User: The target is a DUF1798 family protein from Aliicoccus persicus.

Target sequence: MMSRKYNYTHYFKLLDEVNQRYARMRDGYQYDFKREIEPFLQSSVKIIDDILQVRTDERFTEPSKEKLISTFNEVIMSCHAERMSLKLFTEQTKYINVWLKHIESNRL

Starting nanobody, numbered sequentially: QVQLVESGGGLVQAGGSLRLSCAASGFTISDAYLAWYRQAPGKEREWVAAILGDGGDAKYADSVKGRFTISRDNAKNTVYLQMNSLKPEDTAVYYCYVFGGRFYWGQGTQVTVSA

The predicted pose of the binder on its target:
Amino acid sequence: MMSRKYNYTHYFKLLDEVNQRYARMRDGYQYDFKREIEPFLQSSVKIIDDILQVRTDERFTEPSKEKLISTFNEVIMSCHAERMSLKLFTEQTKYINVWLKHIESNRL
Amino acid sequence: QVQLVESGGGLVQAGGSLRLSCAASGFTISDAYLAWYRQAPGKEREWVAAILGDGGDAKYADSVKGRFTISRDNAKNTVYLQMNSLKPEDTAVYYCYVFGGRFYWGQGTQVTVSA
């Protein structure tokens, strides 16, 4: 059975994991680099890079795609950082969610 | 484009010290995840140390804790690995590894620790 390219679940699952990791870090959990952070970064980058294959439209342009990718790459790292501002993190994850919803709704 | 250039490797006696440098160009390290890896002959590349984010949260492999210190100088766009109390088992090629939207590796610098 062929996997459909238009399944967007993996992007939303990654964003959920980013949010969970940030919440846990804010609760005082210290992530182990080799066991927890590095594997997460490596697997996450593959998912984020797949966004390069998502089609553009009138609203989701190449610059918007580049910004989405860069913002997503920032939060997979910063969700583990003790000094990551709650305000900035919330703004960045909301921005990501808005574009993921647009991509899904328009089957891009 | 993005380049990472390691320097500071060499031959040193056991118990000695070296300071490795990794100069970055083509991007700014202040927002990057920074790490050092090493690879001994016939072994897998292994993680040594990392800095997470701008706050200087440093993490170390158990084999180097208390002996190695990772740091950075944002003004020079450079990451460092201070290596003290070196042992023959620290002999390896040391690689700078940077994530700032993409993964980048340096060319490596040889560290040889003689008994």
């Amino acid at each position: 059975m062929m996997s459909r390219k238009y399944n967007y679940t993996h992007y939303f699952k990654l964003l959920d994991e980013v949010n969970q990791r940030y919440a846990r870090m804010r609760d005082g959990y210290q992530y182990d680099f080799k066991r927890e952070i590095e594997p997460f970064l490596q697997s996450s980058v593959k998912i984020i890079d797949d966004i390069l294959q998502v089609r553009t439209d009138e609203r989701f342009t190449e610059p918007s795609k580049e910004k989405l990718i860069s913002t997503f790459n920032e939060v997979i790292m910063s969700c583990h950082a003790e000094r990551m501002s709650l305000k900035l993190f919330t703004e960045q994850t909301k921005y990501i969610n808005v574009w993921l919803k647009h991509i899904e709704s328009n089957r891009l | 484009q993005v380049q990472l250039v390691e320097s500071g490797g060499g031959l040193v006696q056991a118990g000695g010290s070296l300071r490795l440098s990794c100069a970055a160009s083509g991007f700014t390290i202040s927002d990057a995840y920074l790490a050092w890896y090493r690879q001994a002959p016939g072994k897998e590349r292994e993680w040594v140390a990392a800095i997470l984010g701008d706050g200087g949260d440093a993490k170390y492999a158990d084999s180097v804790k208390g002996r190695f210190t990772i740091s950075r100088d944002n003004a020079k766009n450079t990451v460092y690995l201070q290596m003290n109390s070196l042992k023959p088992e620290d002999t390896a090629v040391y690689y700078c590894y940077v994530f700032g939207g993409r993964f980048y590796w340096g060319q490596g610098t040889q560290v040889t620790v003689s008994a």

All structures and binding effects here are predicted from modelled interfaces rather than measured.

Classify the effect of the nanobody mutations Leu52→Gln/Phe103→Tyr on binding as increased, decreased, or unchanged.

Reply: Decreased, by prediction. In the starting design, Leu52 in CDR2 grazes target Ile37, and Phe103 in CDR3 rests against target Leu41, Gln42 and Val45. Both mutations add polarity beside hydrophobic residues, which may be the cost, but the mutant has no reliable pose to confirm it.

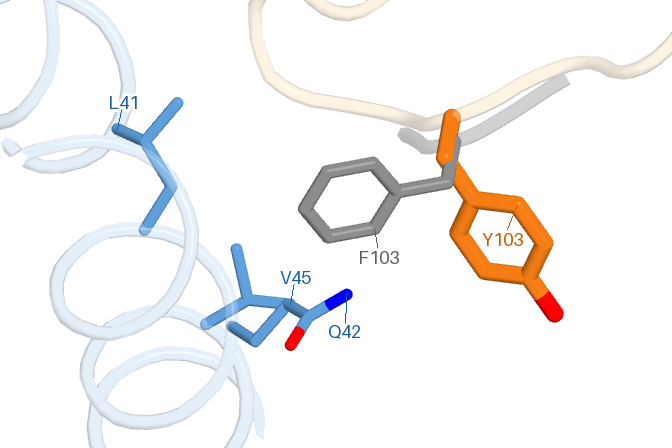
Phe103→Tyr laid onto the earlier pose beside target Leu41, Gln42 and Val45, with the old side chain gray, the new one orange and target residues blue. Dashes in these pictures mark polar contacts in a single prediction; only those that persist from model to model count as bonds in the text.

User: Briefly: Ala32→Gly/Lys59→Asp and binding?

Reply: Predicted to impair it. Ala32 in CDR1 only brushes target Met77, but Lys59 in CDR2 hydrogen-bonds to the backbone of target Tyr31 and lies against target Ile37. A short, negative aspartate probably cannot do either job, though the mutant's placement is uncertain.

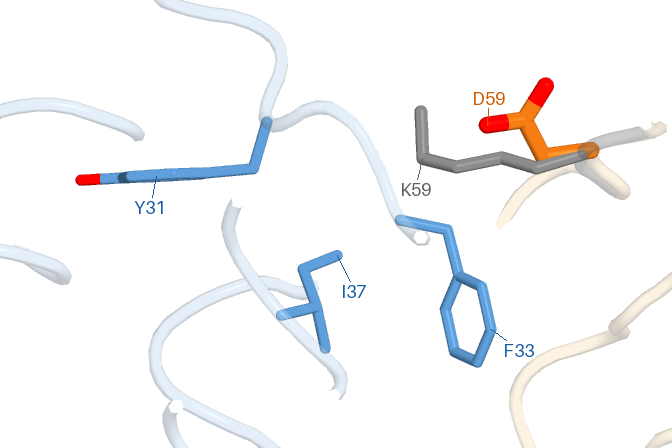
Lys59→Asp laid onto the earlier pose, near target Tyr31, Phe33 and Ile37.

User: Can I order Ala50→Glu/Leu52→Met without worrying about losing binding?

Reply: No, predicted binding drops. Ala50 in CDR2 sits against target Phe33, where glutamate would press a charge onto a nonpolar ring. Methionine keeps position 52 hydrophobic, so glutamate is the likelier culprit, but no dependable pose emerges.

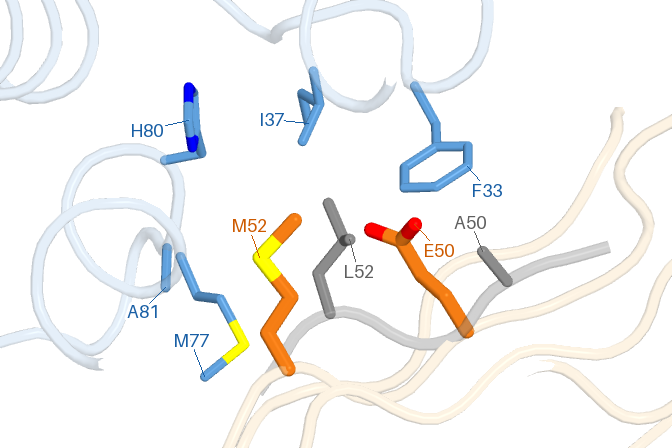
Leu52→Met/Ala50→Glu, with target Phe33, Ile37, Met77, His80 and Ala81.

User: Can you tell me whether Tyr33→Ile/Tyr97→Asn improves or worsens binding?

Reply: It greatly improves predicted binding, and this becomes the working design. In CDR1, Tyr33 contacted target Phe33, Leu41 and Met77, and isoleucine keeps the last two. In CDR3, Tyr97 skimmed target Gln42, while asparagine makes no lasting contact. The binder's Leu52 now packs against target Phe33, and its Phe99 reaches target Leu41. Removing bulky rings may let these hydrophobic surfaces fit more closely, though neither mutation can be credited alone.

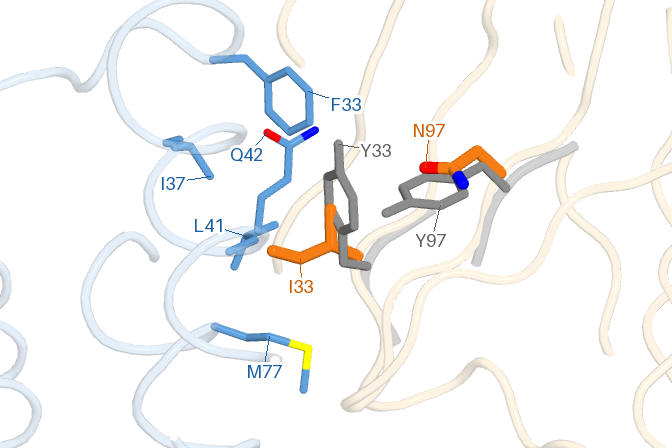
Tyr33→Ile/Tyr97→Asn, with target Phe33, Ile37, Leu41, Gln42 and Met77.

User: Does Asp31→Ser/Asp54→Arg give better affinity than the working design has?

Reply: Yes, better predicted affinity, so both are carried forward. Asp31 in CDR1 hardly met target Met77, and Asp54 in CDR2 had no stable contact. Now Ser31 hydrogen-bonds to target Glu74 and Arg54 forms a salt bridge with it, although framework Tyr37 stops packing against target Glu38. Shedding two negative charges plausibly suits this acidic spot.

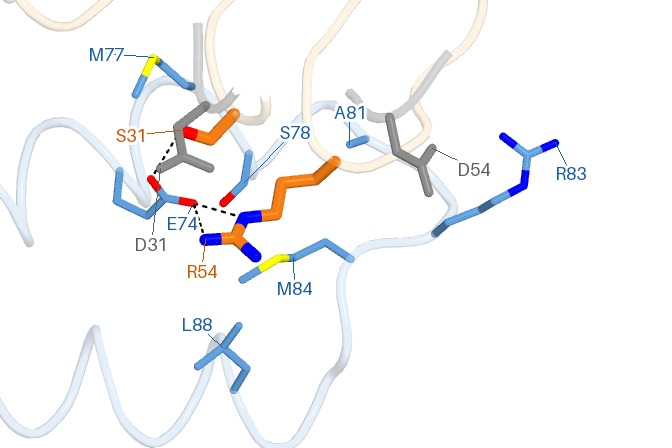
Asp54→Arg/Asp31→Ser, with target Glu74, Met77, Ser78, Ala81 and Arg83.

User: Classify the effect of Asp57→Pro/Phe99→Arg on binding.

Reply: Sharply decreased, by prediction. Proline removes a CDR2 negative charge near target Glu82 but makes no steady contact. Phe99 covered target Leu41, Val45, Ile76 and Met77. Arginine instead hydrogen-bonds to target Ser44, Asn73 and nearby backbone, keeping only Val45 among those packing partners. The pose shifts, and Ser31 loses its bond to target Glu74. The new polar bonds seem a poor substitute for a ring on a hydrophobic patch.

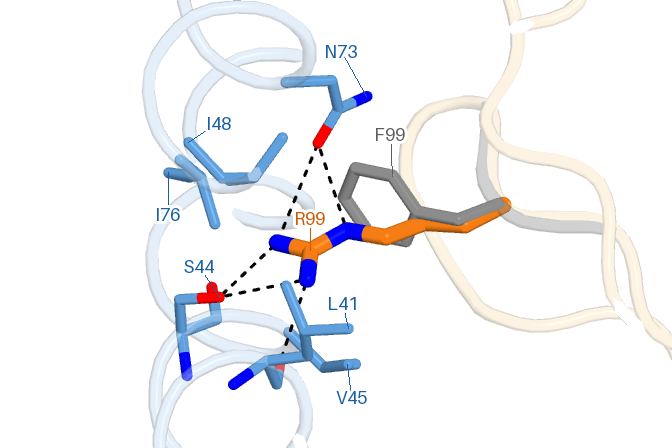
Phe99→Arg, with the old binder laid onto the new pose, near target Leu41, Ser44, Val45, Asn73 and Ile76.

User: Briefly: Asp57→Trp/Phe103→Arg and binding?

Reply: Predicted to impair it severely. Tryptophan also removes the charge near target Glu82, but only grazes target Glu74 and Ala81. Arg103 trades the ring's packing on target Leu41, Gln42 and Val45 for a salt bridge with target Glu38. The binder shifts, its Leu52 leaving target Ile37 and its Phe99 leaving target Met77. The bridge apparently cannot repay the lost packing.

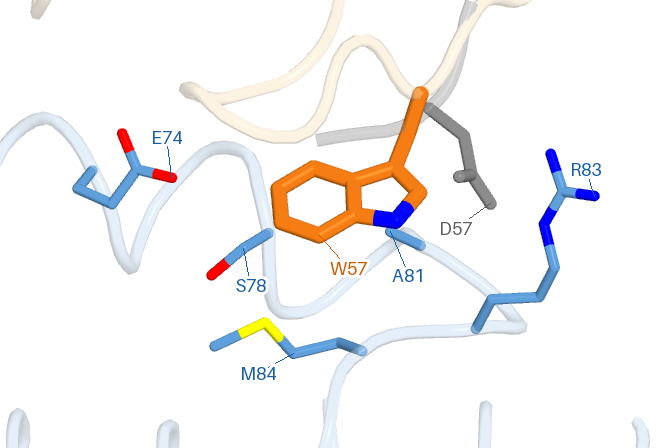
Asp57→Trp, with the old binder laid onto the new pose, near target Glu74, Ala81 and Arg83.

User: Can I order Ser31→Leu/Gly101→Ile without risking binding?

Reply: No, predicted binding falls steeply. Leucine's side chain cannot make serine's hydrogen bond to target Glu74. In CDR3, Gly101 lay lightly against target Val45, Asn73 and Met77, whereas isoleucine just brushes target Asp49. Phe99 also loses target Val45 and Met77, and Phe103 loses target Leu41. That loosened packing may explain the drop, but either mutation could cause it.

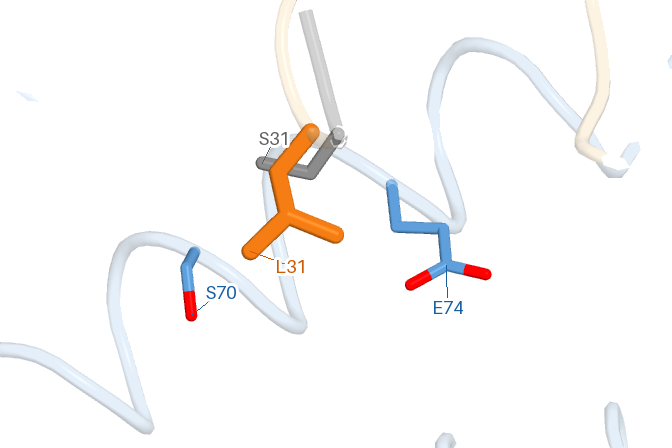
Ser31→Leu, with the old binder laid onto the new pose, near target Ser70 and Glu74.

User: Does Ser31→Thr/Phe103→Arg improve or worsen binding?

Reply: It worsens predicted binding considerably. Threonine touches target Glu74 without serine's hydrogen bond, and Arg103 again swaps packing for a bridge to target Glu38. Phe99 loses target Val45, and Arg102 in CDR3 loses its salt bridge with target Asp49. Two failures with Arg103 suggest that the ring there helps seat the loop.

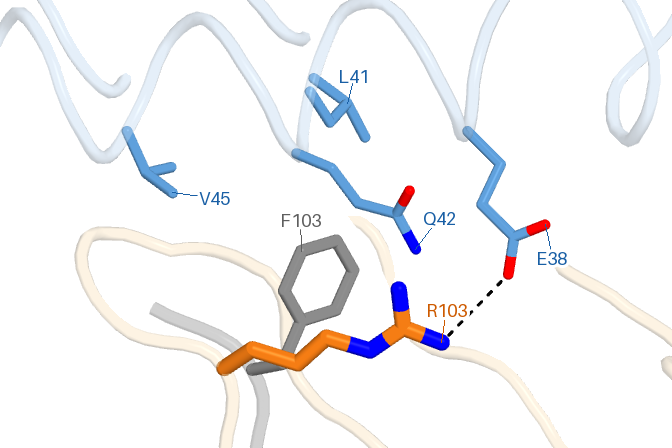
Phe103→Arg, with target Glu38, Leu41, Gln42 and Val45.

User: Does Gly56→Lys/Gly101→Asn give better affinity than the working design?

Reply: No, much poorer predicted affinity. Gly56 in CDR2 scarcely reached target Ala81, and lysine now lies against target Arg83, positive beside positive. Asn101 turns glycine's faint contacts into a hydrogen bond with target Asn73. Repulsion may outweigh that bond, and losing two glycines could also strain the loops.

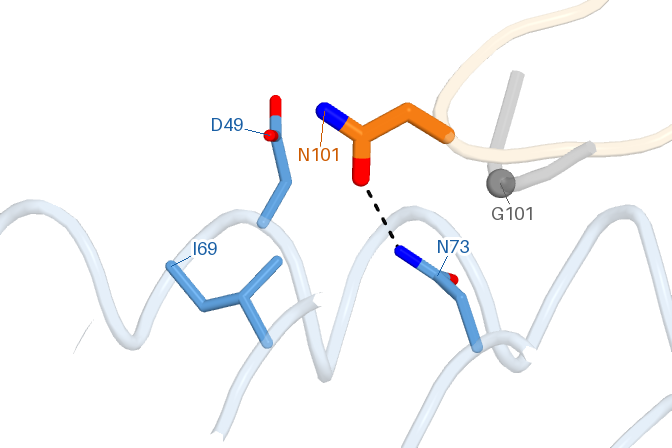
Gly101→Asn, with target Asp49, Ile69 and Asn73.

User: Is binding increased, decreased, or unchanged by Ile33→Arg/Phe99→Tyr?

Reply: Strongly decreased, in the prediction. Arg33 hydrogen-bonds to target Ser44 and packs against target Ile76 and Met77, but gives up target Leu41. Tyr99 bonds to target Asn73 and retains only Val45 of phenylalanine's partners. Asp57 gains contacts with target Ala81 and Arg83, while Ser31 loses its bond to target Glu74. Polar groups again appear ill-suited to the hydrophobic center.

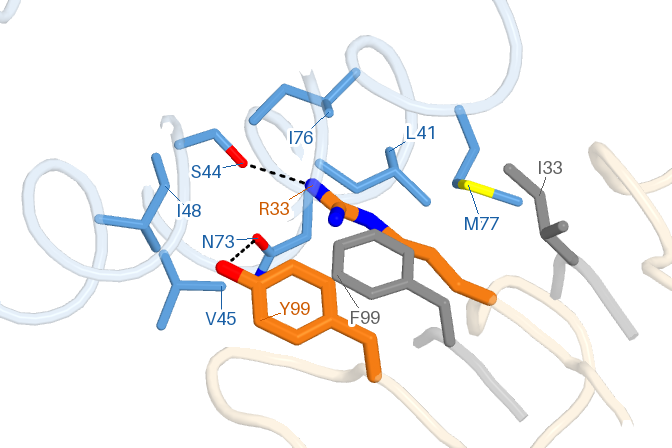
Phe99→Tyr/Ile33→Arg, with target Leu41, Ser44, Val45, Asn73, Ile76 and Met77.

User: Briefly: Gly53→Gln/Phe103→Met and binding?

Reply: Predicted to impair it. Gly53 in CDR2 only skimmed target Ala81, while glutamine hydrogen-bonds to target Glu74 and the Ser78 backbone and lies against target Met77. However, Met103 keeps just a slight touch on target Gln42, Ile33 loses target Leu41, and Ser31 loses its bond to target Glu74. Lost packing probably outweighs the additions.

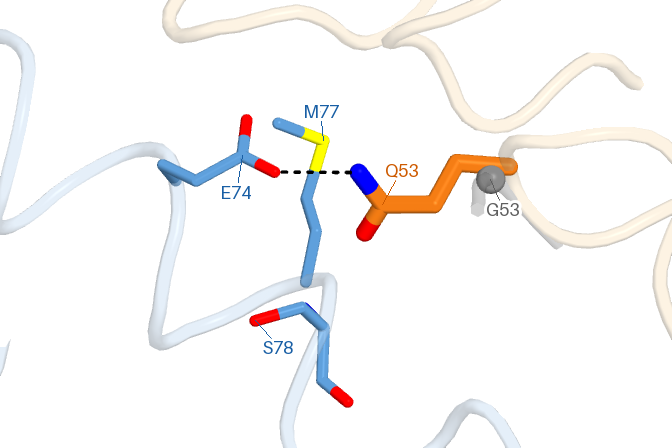
Gly53→Gln, with target Glu74, Met77 and Ser78.

User: Can I order Leu52→Phe/Phe99→Tyr without worrying about binding?

Reply: No, a large drop is predicted. Phe52 contacts target Ile37 and His80, as leucine does in the working design. Tyr99 keeps target Leu41, Val45 and Met77 but loses Ile76, and Ser31's bond to target Glu74 disappears. Burying a hydroxyl may be costly, but these modest contact changes do not fully explain so large a loss.

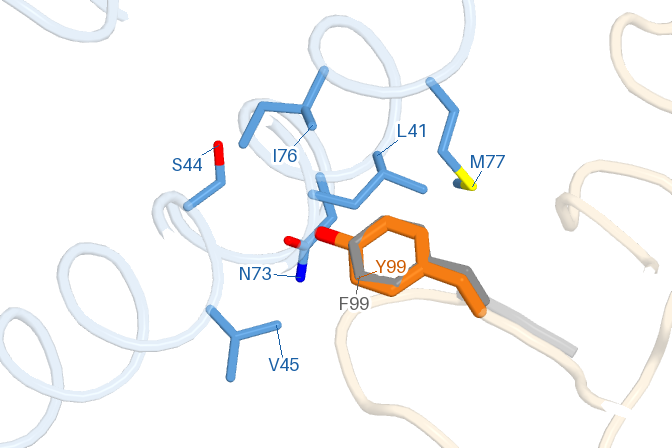
Phe99→Tyr, with target Leu41, Val45, Ile76 and Met77.

User: Can you tell me whether Gly100→Asn/Gly101→Ile improves or worsens binding?

Reply: It improves predicted binding, making this the working design. Both CDR3 glycines had only faint contacts. Asn100 now hydrogen-bonds to target Asn73 and lies against target Met77, while Ile101 packs on Asn73 and bonds to it through its own backbone. Tyr37 regains its packing on target Glu38, though Ser31's bond to target Glu74 goes. Ile101 fared badly alongside Leu31, so its value seems to depend on the accompanying mutation.

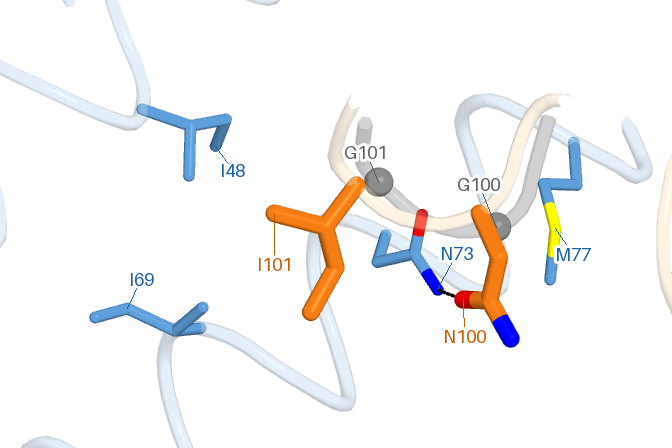
Gly101→Ile/Gly100→Asn, with target Ile48, Ile69, Asn73 and Met77.

User: Does Ser31→Asp/Phe103→Ile give better affinity than the working design?

Reply: No, poorer predicted affinity. Ser31 now only brushes target Met77. Aspartate adds a backbone hydrogen bond to target Arg83 but puts negative charge back near target Glu74. Ile103 keeps target Gln42 and Val45 but misses Leu41, and Asn100 loses target Met77. Repulsion and reduced packing could both contribute.

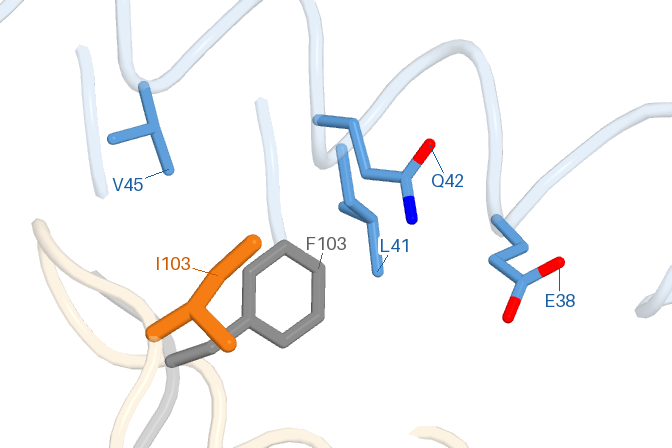
Phe103→Ile, with target Glu38, Leu41, Gln42 and Val45.

User: Classify the effect of Phe99→Trp/Phe103→Tyr on binding.

Reply: Greatly decreased, by prediction. Trp99 covers target Leu41, Gln42 and Val45, the residues Phe103 had held, and abandons target Ile76 and Met77. Tyr103 is left grazing target Gln42. The binder's Leu52 also loses target Phe33, and its Asn100 loses target Met77. The larger ring may crowd out its neighbor.

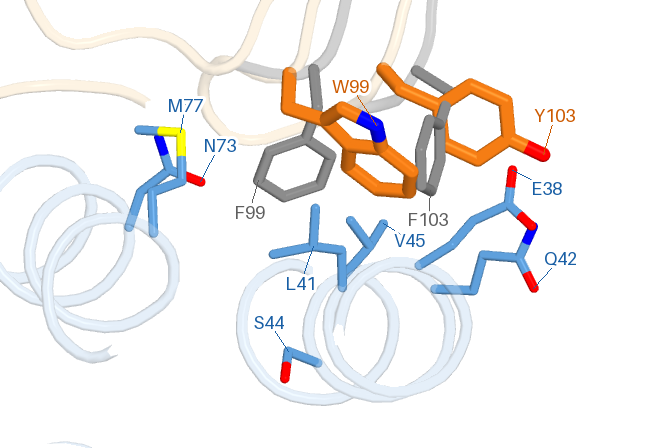
Phe99→Trp/Phe103→Tyr, with target Leu41, Gln42, Val45 and Met77.

User: Which design is best overall?

Reply: The one carrying Asp31→Ser/Tyr33→Ile/Asp54→Arg/Tyr97→Asn/Gly100→Asn/Gly101→Ile. It is predicted to bind far better than the start, with a confidently modelled interface.

Its sequence is: QVQLVESGGGLVQAGGSLRLSCAASGFTISSAILAWYRQAPGKEREWVAAILGRGGDAKYADSVKGRFTISRDNAKNTVYLQMNSLKPEDTAVYYCNVFNIRFYWGQGTQVTVSA

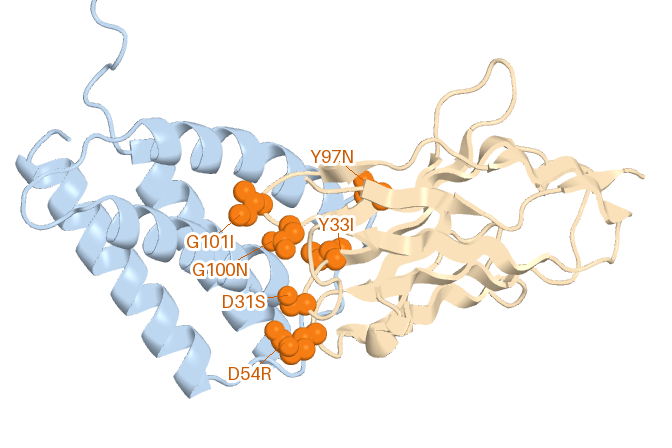
The final complex, with the target pale blue, the binder pale orange and side chains that differ from the start as orange spheres.

User: What does this target want from a binder?

Reply: The predictions favor close hydrophobic packing on the target's helical Leu41, Val45, Ile76 and Met77, supplied by the binder's Ile33, Phe99 and Phe103. Every mutant replacing either phenylalanine fared worse, although each carried a second mutation. Beside that patch, the binder's Trp47, Ala50 and Leu52 give target Phe33 a nonpolar surface.

Around the edge, they favor matched polar partners: the binder's Tyr37 with target Glu38, Lys59 with the target Tyr31 backbone, the Gly55 backbone with target Arg83, Asn100 and the Ile101 backbone with target Asn73, and Arg102 with target Asp49. Serine at binder position 31 and arginine at 54 are favored together over aspartates, perhaps for their overall charge, since their bonds to target Glu74 are not evident in the final interface.

The predictions argue against charged or oversized side chains in the hydrophobic center, negative charge near target Glu74, positive charge beside target Arg83, and giving up central packing for a new hydrogen bond or salt bridge.